An arginine near the C-terminus marked one end of the binding site on HxsD, a His-Xaa-Ser system protein from Enterobacterales. From there the site ran back along a helical surface of aliphatic side chains, interspersed with polar and charged ones.

Target sequence: MFIKTIEKTNHSELVVRNSLYWMSAYTRWQLGADDNDWIVSFESFDDTIKFEFERRLNDYKLREAHQSHTGHIRASIISTVLRSIDARLTE

Starting minibinder, 91 residues: PPGETKEERVEREKKEALRTLEIVDQEFVDYLKEQMRERGMDADDNELVLALLESALYKFLERAKVLTDFTEKAMFALMDKVVNEALDEAQ

Computed backbone of the complex, before any changes:
């Protein structure tokens, strides 16, 4: 059993759970927590599992930040494109 | 397509553009990180990646306002252009 601690201030529960979902292909795992940290136990833990877990943590963290910080920009892009296409109805 | 009304054409083009924008959105962050790595920038620095992503998306929005070609080729070319412009400004 191998224990990894992750500060809650650095990664949300959603990010950790989404990352761990994919780790089931490599190892069994359990997710716990204390006041300040997520506590992950891995049945197996090697450099491959470490790399994959850290990669997915980074990916899901960025996806979460992308959705929360850039949602309005992305919505504006979509509406701008759709308005341009709709303008063709009056040409 | 033969027999298509103007309204049907506009609706088809909107659906195609939305699908294209979703594909571009799915690739945007990975492409940004790839270009960061080619320039020796830290693609694992999530704060830096988010700042550059926001810059590139605002540039995408501004250029989309005058864009008339919403094909996959055109939208990926725009992504390439705005990502590299954002990175150029950061260096």
């Amino acid at each position: 059993m191998f224990i990894k601690t992750i500060e809650k201030t650095n990664h949300s529960e959603l990010v950790v759970r989404n990352s761990l979902y994919w780790m089931s292909a490599y190892t069994r795992w359990q997710l716990g927590a204390d006041d300040n940290d997520w506590i992950v136990s891995f049945e197996s833990f090697d450099d491959t599992i470490k790399f994959e877990f850290e990669r997915r943590l980074n990916d899901y963290k960025l996806r979460e930040a992308h959705q929360s910080h850039t949602g309005h920009i992305r919505a504006s892009i979509i509406s701008t494109v759709l308005r341009s296409i709709d303008a063709r109805l009056t040409e | 397509p033969p027999g298509e009304t103007k309204e049907e054409r506009v609706e088809r083009e909107k659906k195609e553009a939305l699908r294209t924008l979703e594909i571009v959105d799915q690739e945007f962050v990975d492409y940004l990180k790839e270009q960061m790595r080619e320039r020796g920038m830290d693609a694992d620095d999530n704060e830096l990646v988010l700042a550059l992503l926001e810059s590139a998306l605002y540039k995408f929005l501004e250029r989309a306002k005058v864009l008339t070609d919403f094909t996959e080729k055109a939208m990926f070319a725009l992504m390439d252009k705005v990502v590299n412009e954002a990175l150029d400004e950061a260096q």

At the start, binder helix 1 lay along the target from Arg74 to Glu91, helix 2 covered target His66 to Thr80, and the following loop reached that arginine, Arg88. All structures and binding changes here came from a model's assessment of each variant, not from measurement.

## Step 1: Two leucines

Scoring Leu21Ala + Leu57Ala suggested far poorer predicted binding than the starting design's. Binder Leu21 had rested against target Ile78 and Val81, and Leu57 against target Thr70 and Ile73. Alanine lacks leucine's reach, so both helices probably lost hydrophobic contact at once. The model could no longer place the binder reliably, and the starting design remained the current lead.

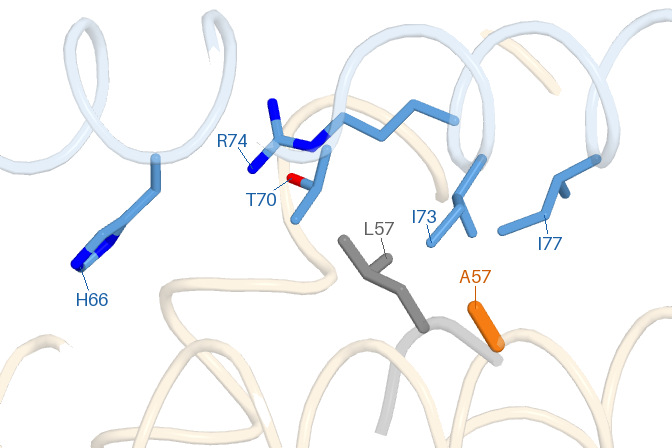
Leu57Ala, with the old side chain gray, the new one orange, and target His66, Thr70, Ile73, Arg74 and Ile77 blue. Only one of the repeated predictions is pictured each time, with dashes for its possible hydrogen bonds; a bond that most other predictions lack is treated as absent in the text.

## Step 2: Polar residues of helix 2

Scoring of Asn46Gln + Glu54Ala + Ser55Lys placed it far below the current lead in predicted binding, with no dependable pose. Binder Asn46 had only grazed target Asn58 and Leu62, Glu54 had brushed target His69, Thr70 and Ile73, and Ser55 had made no lasting contact. Such light contacts did not explain the loss.

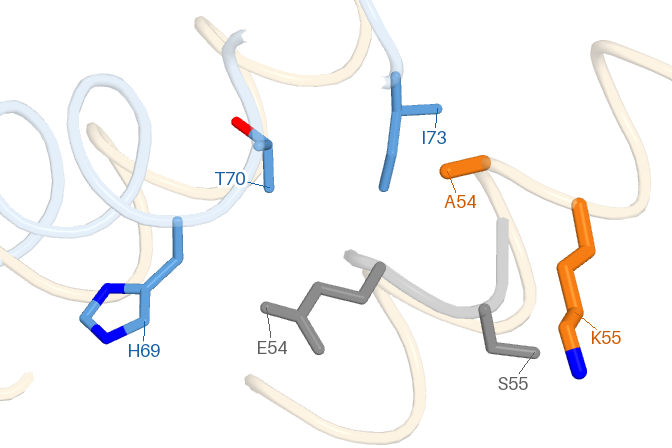
Glu54Ala and Ser55Lys, laid onto the earlier pose, near target His69, Thr70 and Ile73.

## Step 3: Larger side chains

With Lys6Arg + Leu50Phe + Glu54Arg in place, the modelled binder appeared to underperform the current lead severely, and its position became uncertain. Binder Lys6 had hydrogen-bonded to the backbone of target Arg88, Leu89 and Glu91, while Leu50 had leaned on target His69. A rigid ring at 50 or the charge reversal at 54 may have disturbed the fit, but neither was tested alone.

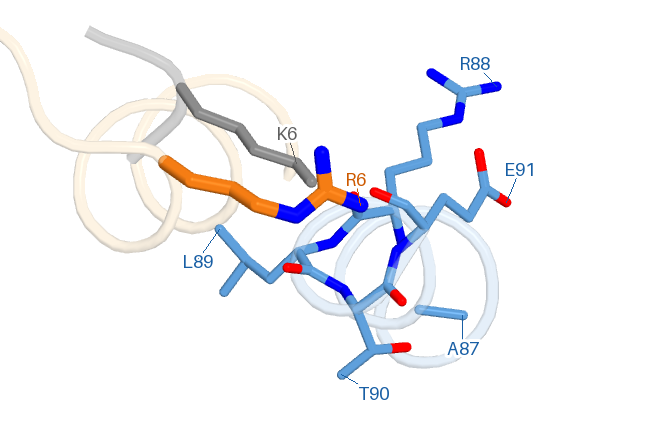
Lys6Arg, laid onto the earlier pose, beside target Arg88, Leu89 and Glu91.

## Step 4: Nonpolar replacements

Given Val49Ile + Leu53Met + Lys65Leu, the binder was predicted to bind about as well as before, and the current lead stayed. Binder Ile49 reached target Leu62, which valine had not, while Met53 kept target His66 but lost Thr70. Leu65 lay against target Thr80 as lysine had, suggesting that this contact needed a carbon chain more than a charge.

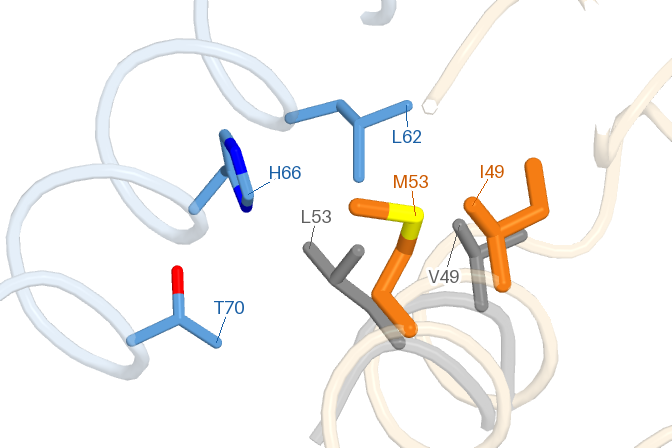
Leu53Met and Val49Ile with target Leu62, His66 and Thr70.

## Step 5: Three hydrophobic positions

In terms of predicted binding, Leu21Gly + Leu50Arg + Phe70Tyr made the binder far inferior to the current lead, leaving no trustworthy pose. Glycine removed the side chain that had covered target Ile78 and Val81, and it also tends to loosen helices. Arginine put a charge where leucine had met target His69, and tyrosine added a hydroxyl to a ring that had sat against target Val81, Ser84 and Ile85. Any of these could have been costly.

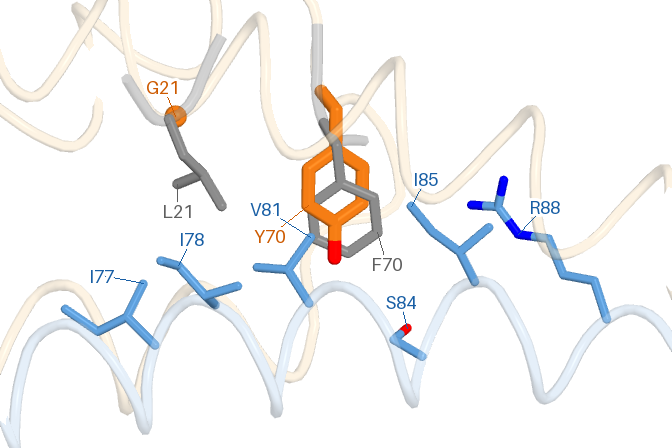
Phe70Tyr and Leu21Gly, laid onto the earlier pose, near target Ile78, Val81, Ser84 and Ile85.

## Step 6: Beta-branched residues

Scoring Lys33Val + Leu57Ile suggested much poorer computed binding, and no convincing complex emerged. Binder Lys33 had only skimmed target Leu62, whereas Leu57 had pressed against target Thr70 and Ile73. Both replacements branch next to the backbone and suit helices less well, so shape or helix stability may have mattered more than hydrophobicity.

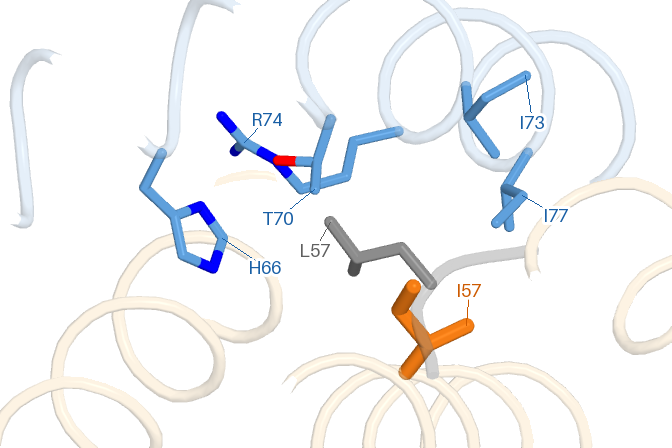
Leu57Ile among target His66, Thr70, Ile73, Arg74 and Ile77.

## Step 7: Positive charges on helix 2

Scoring of Tyr58Lys + Leu61Arg placed it above the current lead in predicted binding, and both mutations were carried forward. Binder Lys58 kept tyrosine's contact with target Ile73. Arg61 still lay against target Ser76 and Ile77 and added a hydrogen bond to Ser76, since a long basic side chain can pack with its stem and bond with its tip. Farther away, binder Asp44 and Asn46 gained hydrogen bonds to target Asn58, while Leu57 lost target Ile73. Neither mutation could be credited alone.

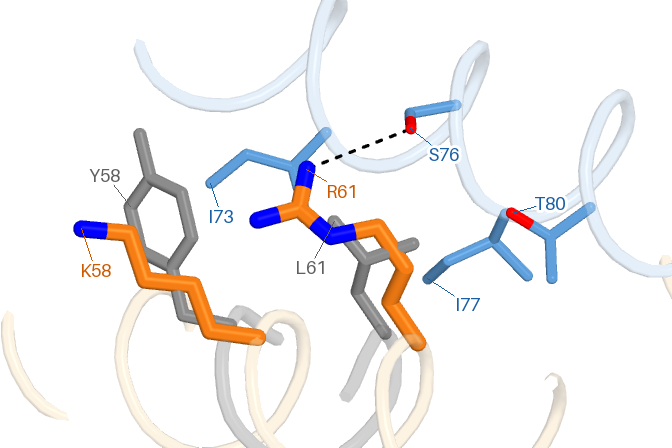
Leu61Arg and Tyr58Lys with target Ile73, Ser76, Ile77 and Thr80.

## Step 8: Opposite ends of the interface

With Glu13Val + Asn46Trp in place, the modelled binder appeared roughly to match the current lead, which was retained. Binder position 13 traded a salt bridge with target Arg88 for nonpolar contact with Ile85 and Leu89. Position 46 gave up its hydrogen bonds to target Asn58 and settled against target Lys61. New packing plausibly offset the lost polar bonds.

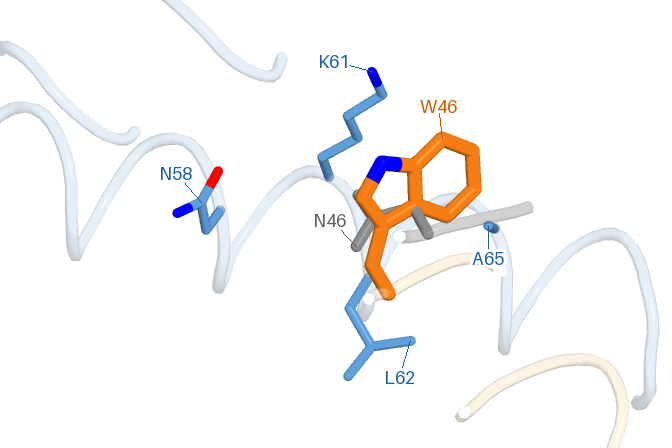
Asn46Trp beside target Asn58, Lys61, Leu62 and Ala65.

## Step 9: Helix 2 and its flanking loops

Given Asp44Arg + Arg61Ser + Phe70Ile, the binder was expected to bind far worse and could not be placed with confidence. Binder Asp44 had bonded to target Asn58 through its backbone, which arginine could in principle also do. Likelier causes were serine's short reach toward target Ser76 and Ile77 and the loss of the ring over target Val81 and Ile85.

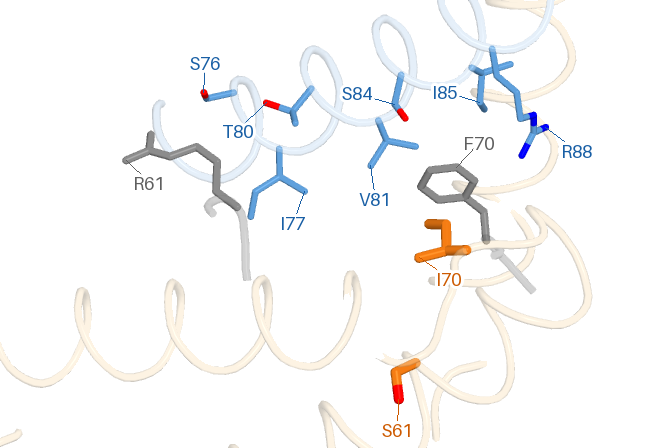
Phe70Ile and Arg61Ser, laid onto the earlier pose, near target Ser76, Ile77, Val81 and Ile85.

## Step 10: Positions 49 and 57

In terms of computed binding, Val49Leu + Leu57Ser made the binder inferior to the current lead. Binder position 49 kept target Leu62, but the pose shifted: Ser57 hydrogen-bonded to target His66 and touched His69, whereas leucine had covered Thr70 and Ile77. Helix 1 also lost contacts with target Leu82 and Leu89. The new hydrogen bond apparently did not repay the lost packing.

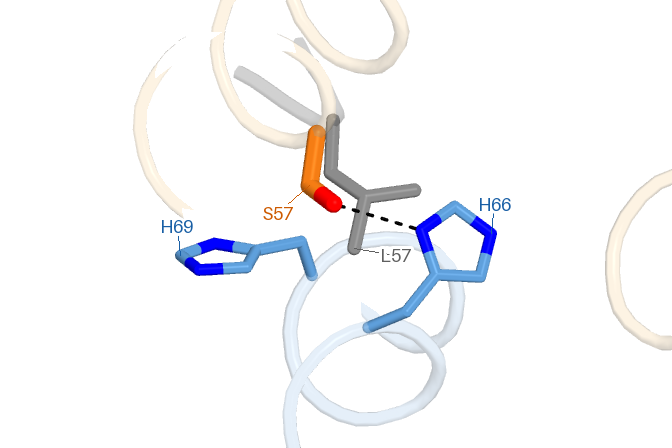
Leu57Ser near target His66 and His69, with the old binder laid onto the new pose.

## Step 11: The N-terminus and position 61

Scoring Pro1Asn + Arg61Leu suggested better predicted binding, and this variant became the current lead. Binder position 1 made no stable contact in either form. The restored Leu61 covered target Ser76 and Ile77 without arginine's hydrogen bond, and Glu54 came to rest on target Thr70. That bond therefore seemed dispensable, pointing to Lys58 as the likelier contributor in step 7.

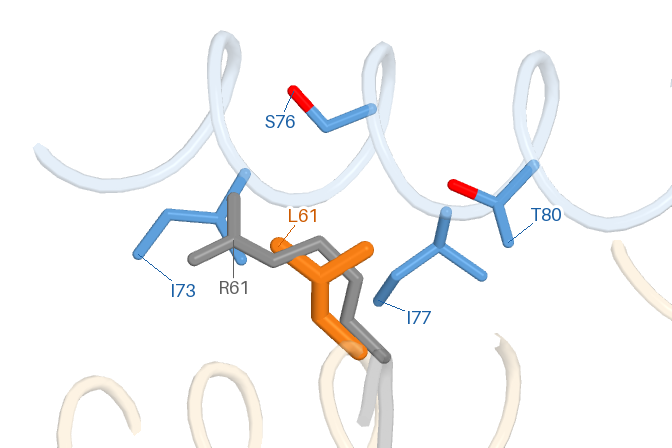
Arg61Leu with target Ile73, Ser76, Ile77 and Thr80.

## Step 12: Positions 7, 58 and 70

Scoring of Glu7Met + Lys58Asp + Phe70Val placed it below the current lead in modelled binding. Binder Met7 lost glutamate's contact with target Leu89, the short Asp58 scarcely reached target Ile73, and Val70 kept target Val81 and Ile85 but lost Ser84. The decline may have been the sum of these thinner contacts.

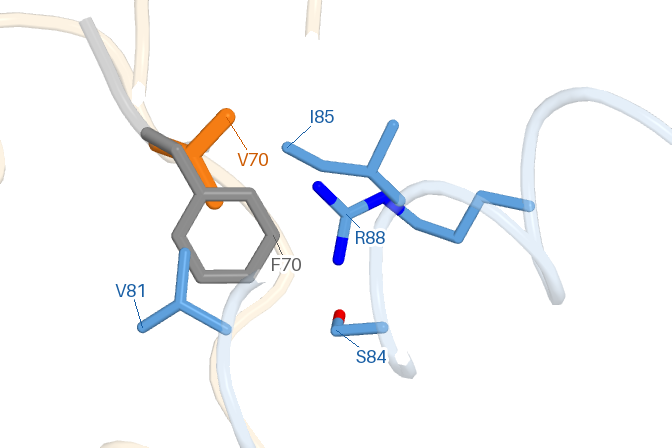
Phe70Val with target Val81, Ser84, Ile85 and Arg88.

## Step 13: Neighbouring hydroxyls

With Leu53Ser + Glu54Tyr in place, the binder was predicted to fall far short of the current lead. Both binder positions kept their partners, target His66 and Thr70, and added hydrogen bonds, Ser53 to target His66 and Tyr54 to the backbone of target His69. Yet the pose moved, parting binder Leu21 from target Ile78 and breaking the bond from Asp44 to target Asn58. Local gains seemingly came at the expense of the overall fit.

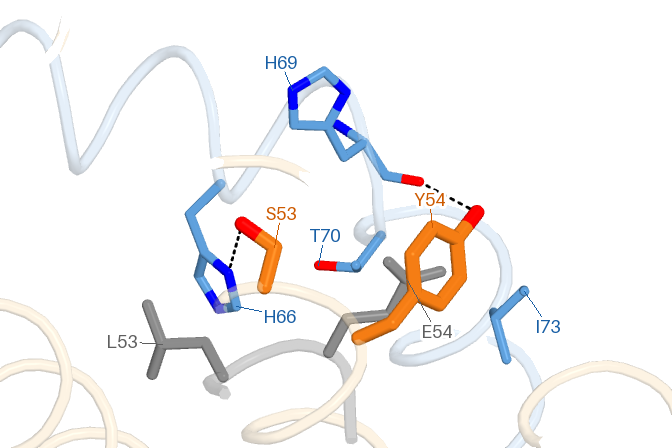
Glu54Tyr and Leu53Ser with target His66, His69, Thr70 and Ile73.

## Step 14: A histidine and a charge reversal

Given Asn46His + Asp80Lys, the binder was expected to bind worse. Binder His46 still hydrogen-bonded to target Asn58 but lost asparagine's bond to that residue's backbone and its contact with target Leu62. The bond from binder Asp44 also disappeared. Position 80, on helix 3, had no regular partner, so the reduced polar network was the more direct explanation.

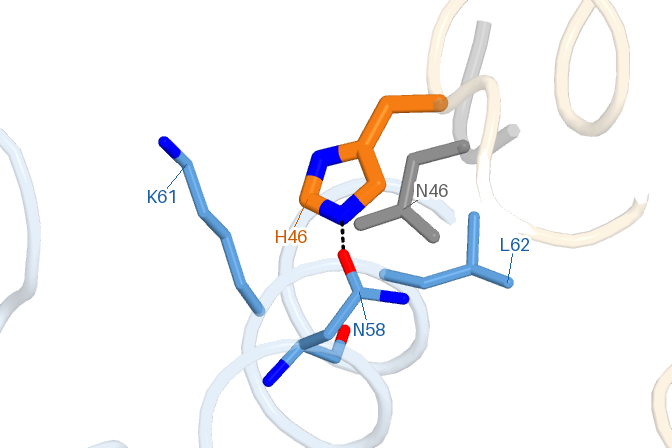
Asn46His beside target Asn58, Lys61 and Leu62.

## Step 15: Along helix 1

In terms of predicted binding, Lys6Arg + Lys33Leu + Gln35Lys made the binder far superior to the current lead, which it replaced. Binder position 33 exchanged a salt bridge with target Asp59 for packing against Leu62. Arg6 kept contact with target Leu89 but, of lysine's backbone bonds, retained only that to target Glu91. Position 35 stayed off the interface. Burying leucine against leucine was a plausible source of the gain, although no variant isolated it.

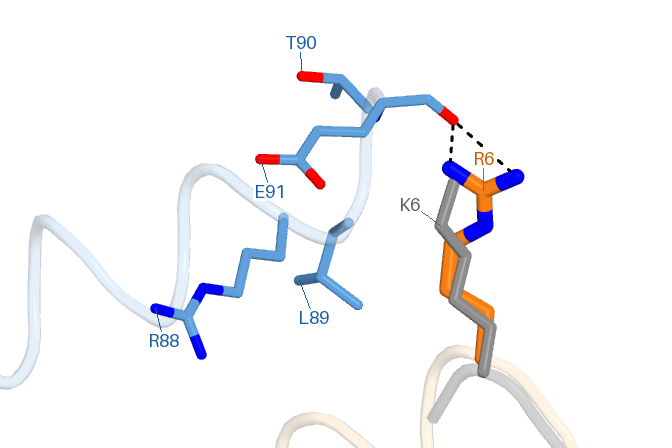
Lys6Arg with target Arg88, Leu89, Thr90 and Glu91.

## Step 16: Positions 13, 65 and 68

Scoring Glu13Tyr + Lys65Leu + Thr68Lys suggested far poorer computed binding. Target Arg88 lost both the salt bridge from binder Glu13 and the backbone hydrogen bond from Thr68. Tyr13 merely brushed target Ile85, Lys68 found no partner, and Leu65 kept target Thr80. Since steps 4 and 8 had tolerated Leu65 and the loss of that salt bridge, suspicion fell on tyrosine's bulk or on a positive charge near target Arg88.

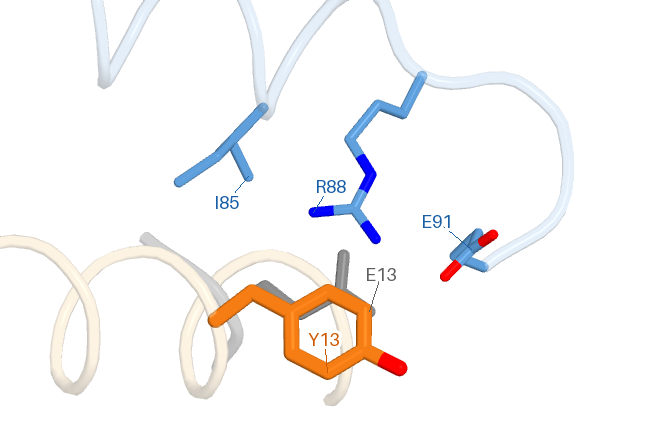
Glu13Tyr near target Ile85, Arg88 and Glu91.

## What the target favoured

The best design overall came from step 15. It carried Pro1Asn + Lys6Arg + Lys33Leu + Gln35Lys + Tyr58Lys and was predicted to bind far better than the starting design.

Final sequence: NPGETREERVEREKKEALRTLEIVDQEFVDYLLEKMRERGMDADDNELVLALLESALKKFLERAKVLTDFTEKAMFALMDKVVNEALDEAQ

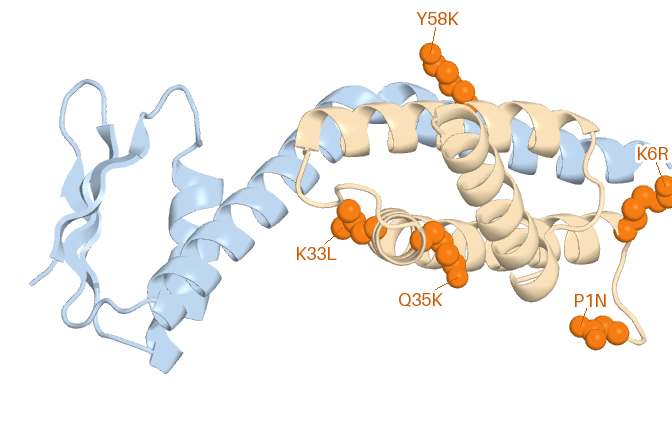
The final complex, with the target pale blue, the binder pale orange, and side chains that differ from the start as orange spheres.

Because mutations always came in groups, preferences at single positions remained inferences. The predictions favoured a long hydrophobic face on the binder: Leu21 against target Ile78 and Val81, Leu33 against target Leu62, Leu50 by target His69, leucine or methionine at 53 against target His66, Leu57 against target Thr70, Leu61 against target Ser76 and Ile77, and Phe70 over target Val81 and Ile85. Around this face they favoured the long stem of Lys58 on target Ile73, hydrogen bonds from Asp44 and Asn46 to target Asn58, and Glu13 and Thr68 holding target Arg88, although valine at 13 with tryptophan at 46 served about as well.

The predictions disfavoured variants that shrank binder Leu21, replaced Leu50, Leu57 or Phe70 even with related residues, put serine into the hydrophobic face, or removed both polar partners of target Arg88. Hydrogen bonds gained at the cost of leucine packing did not improve predicted binding.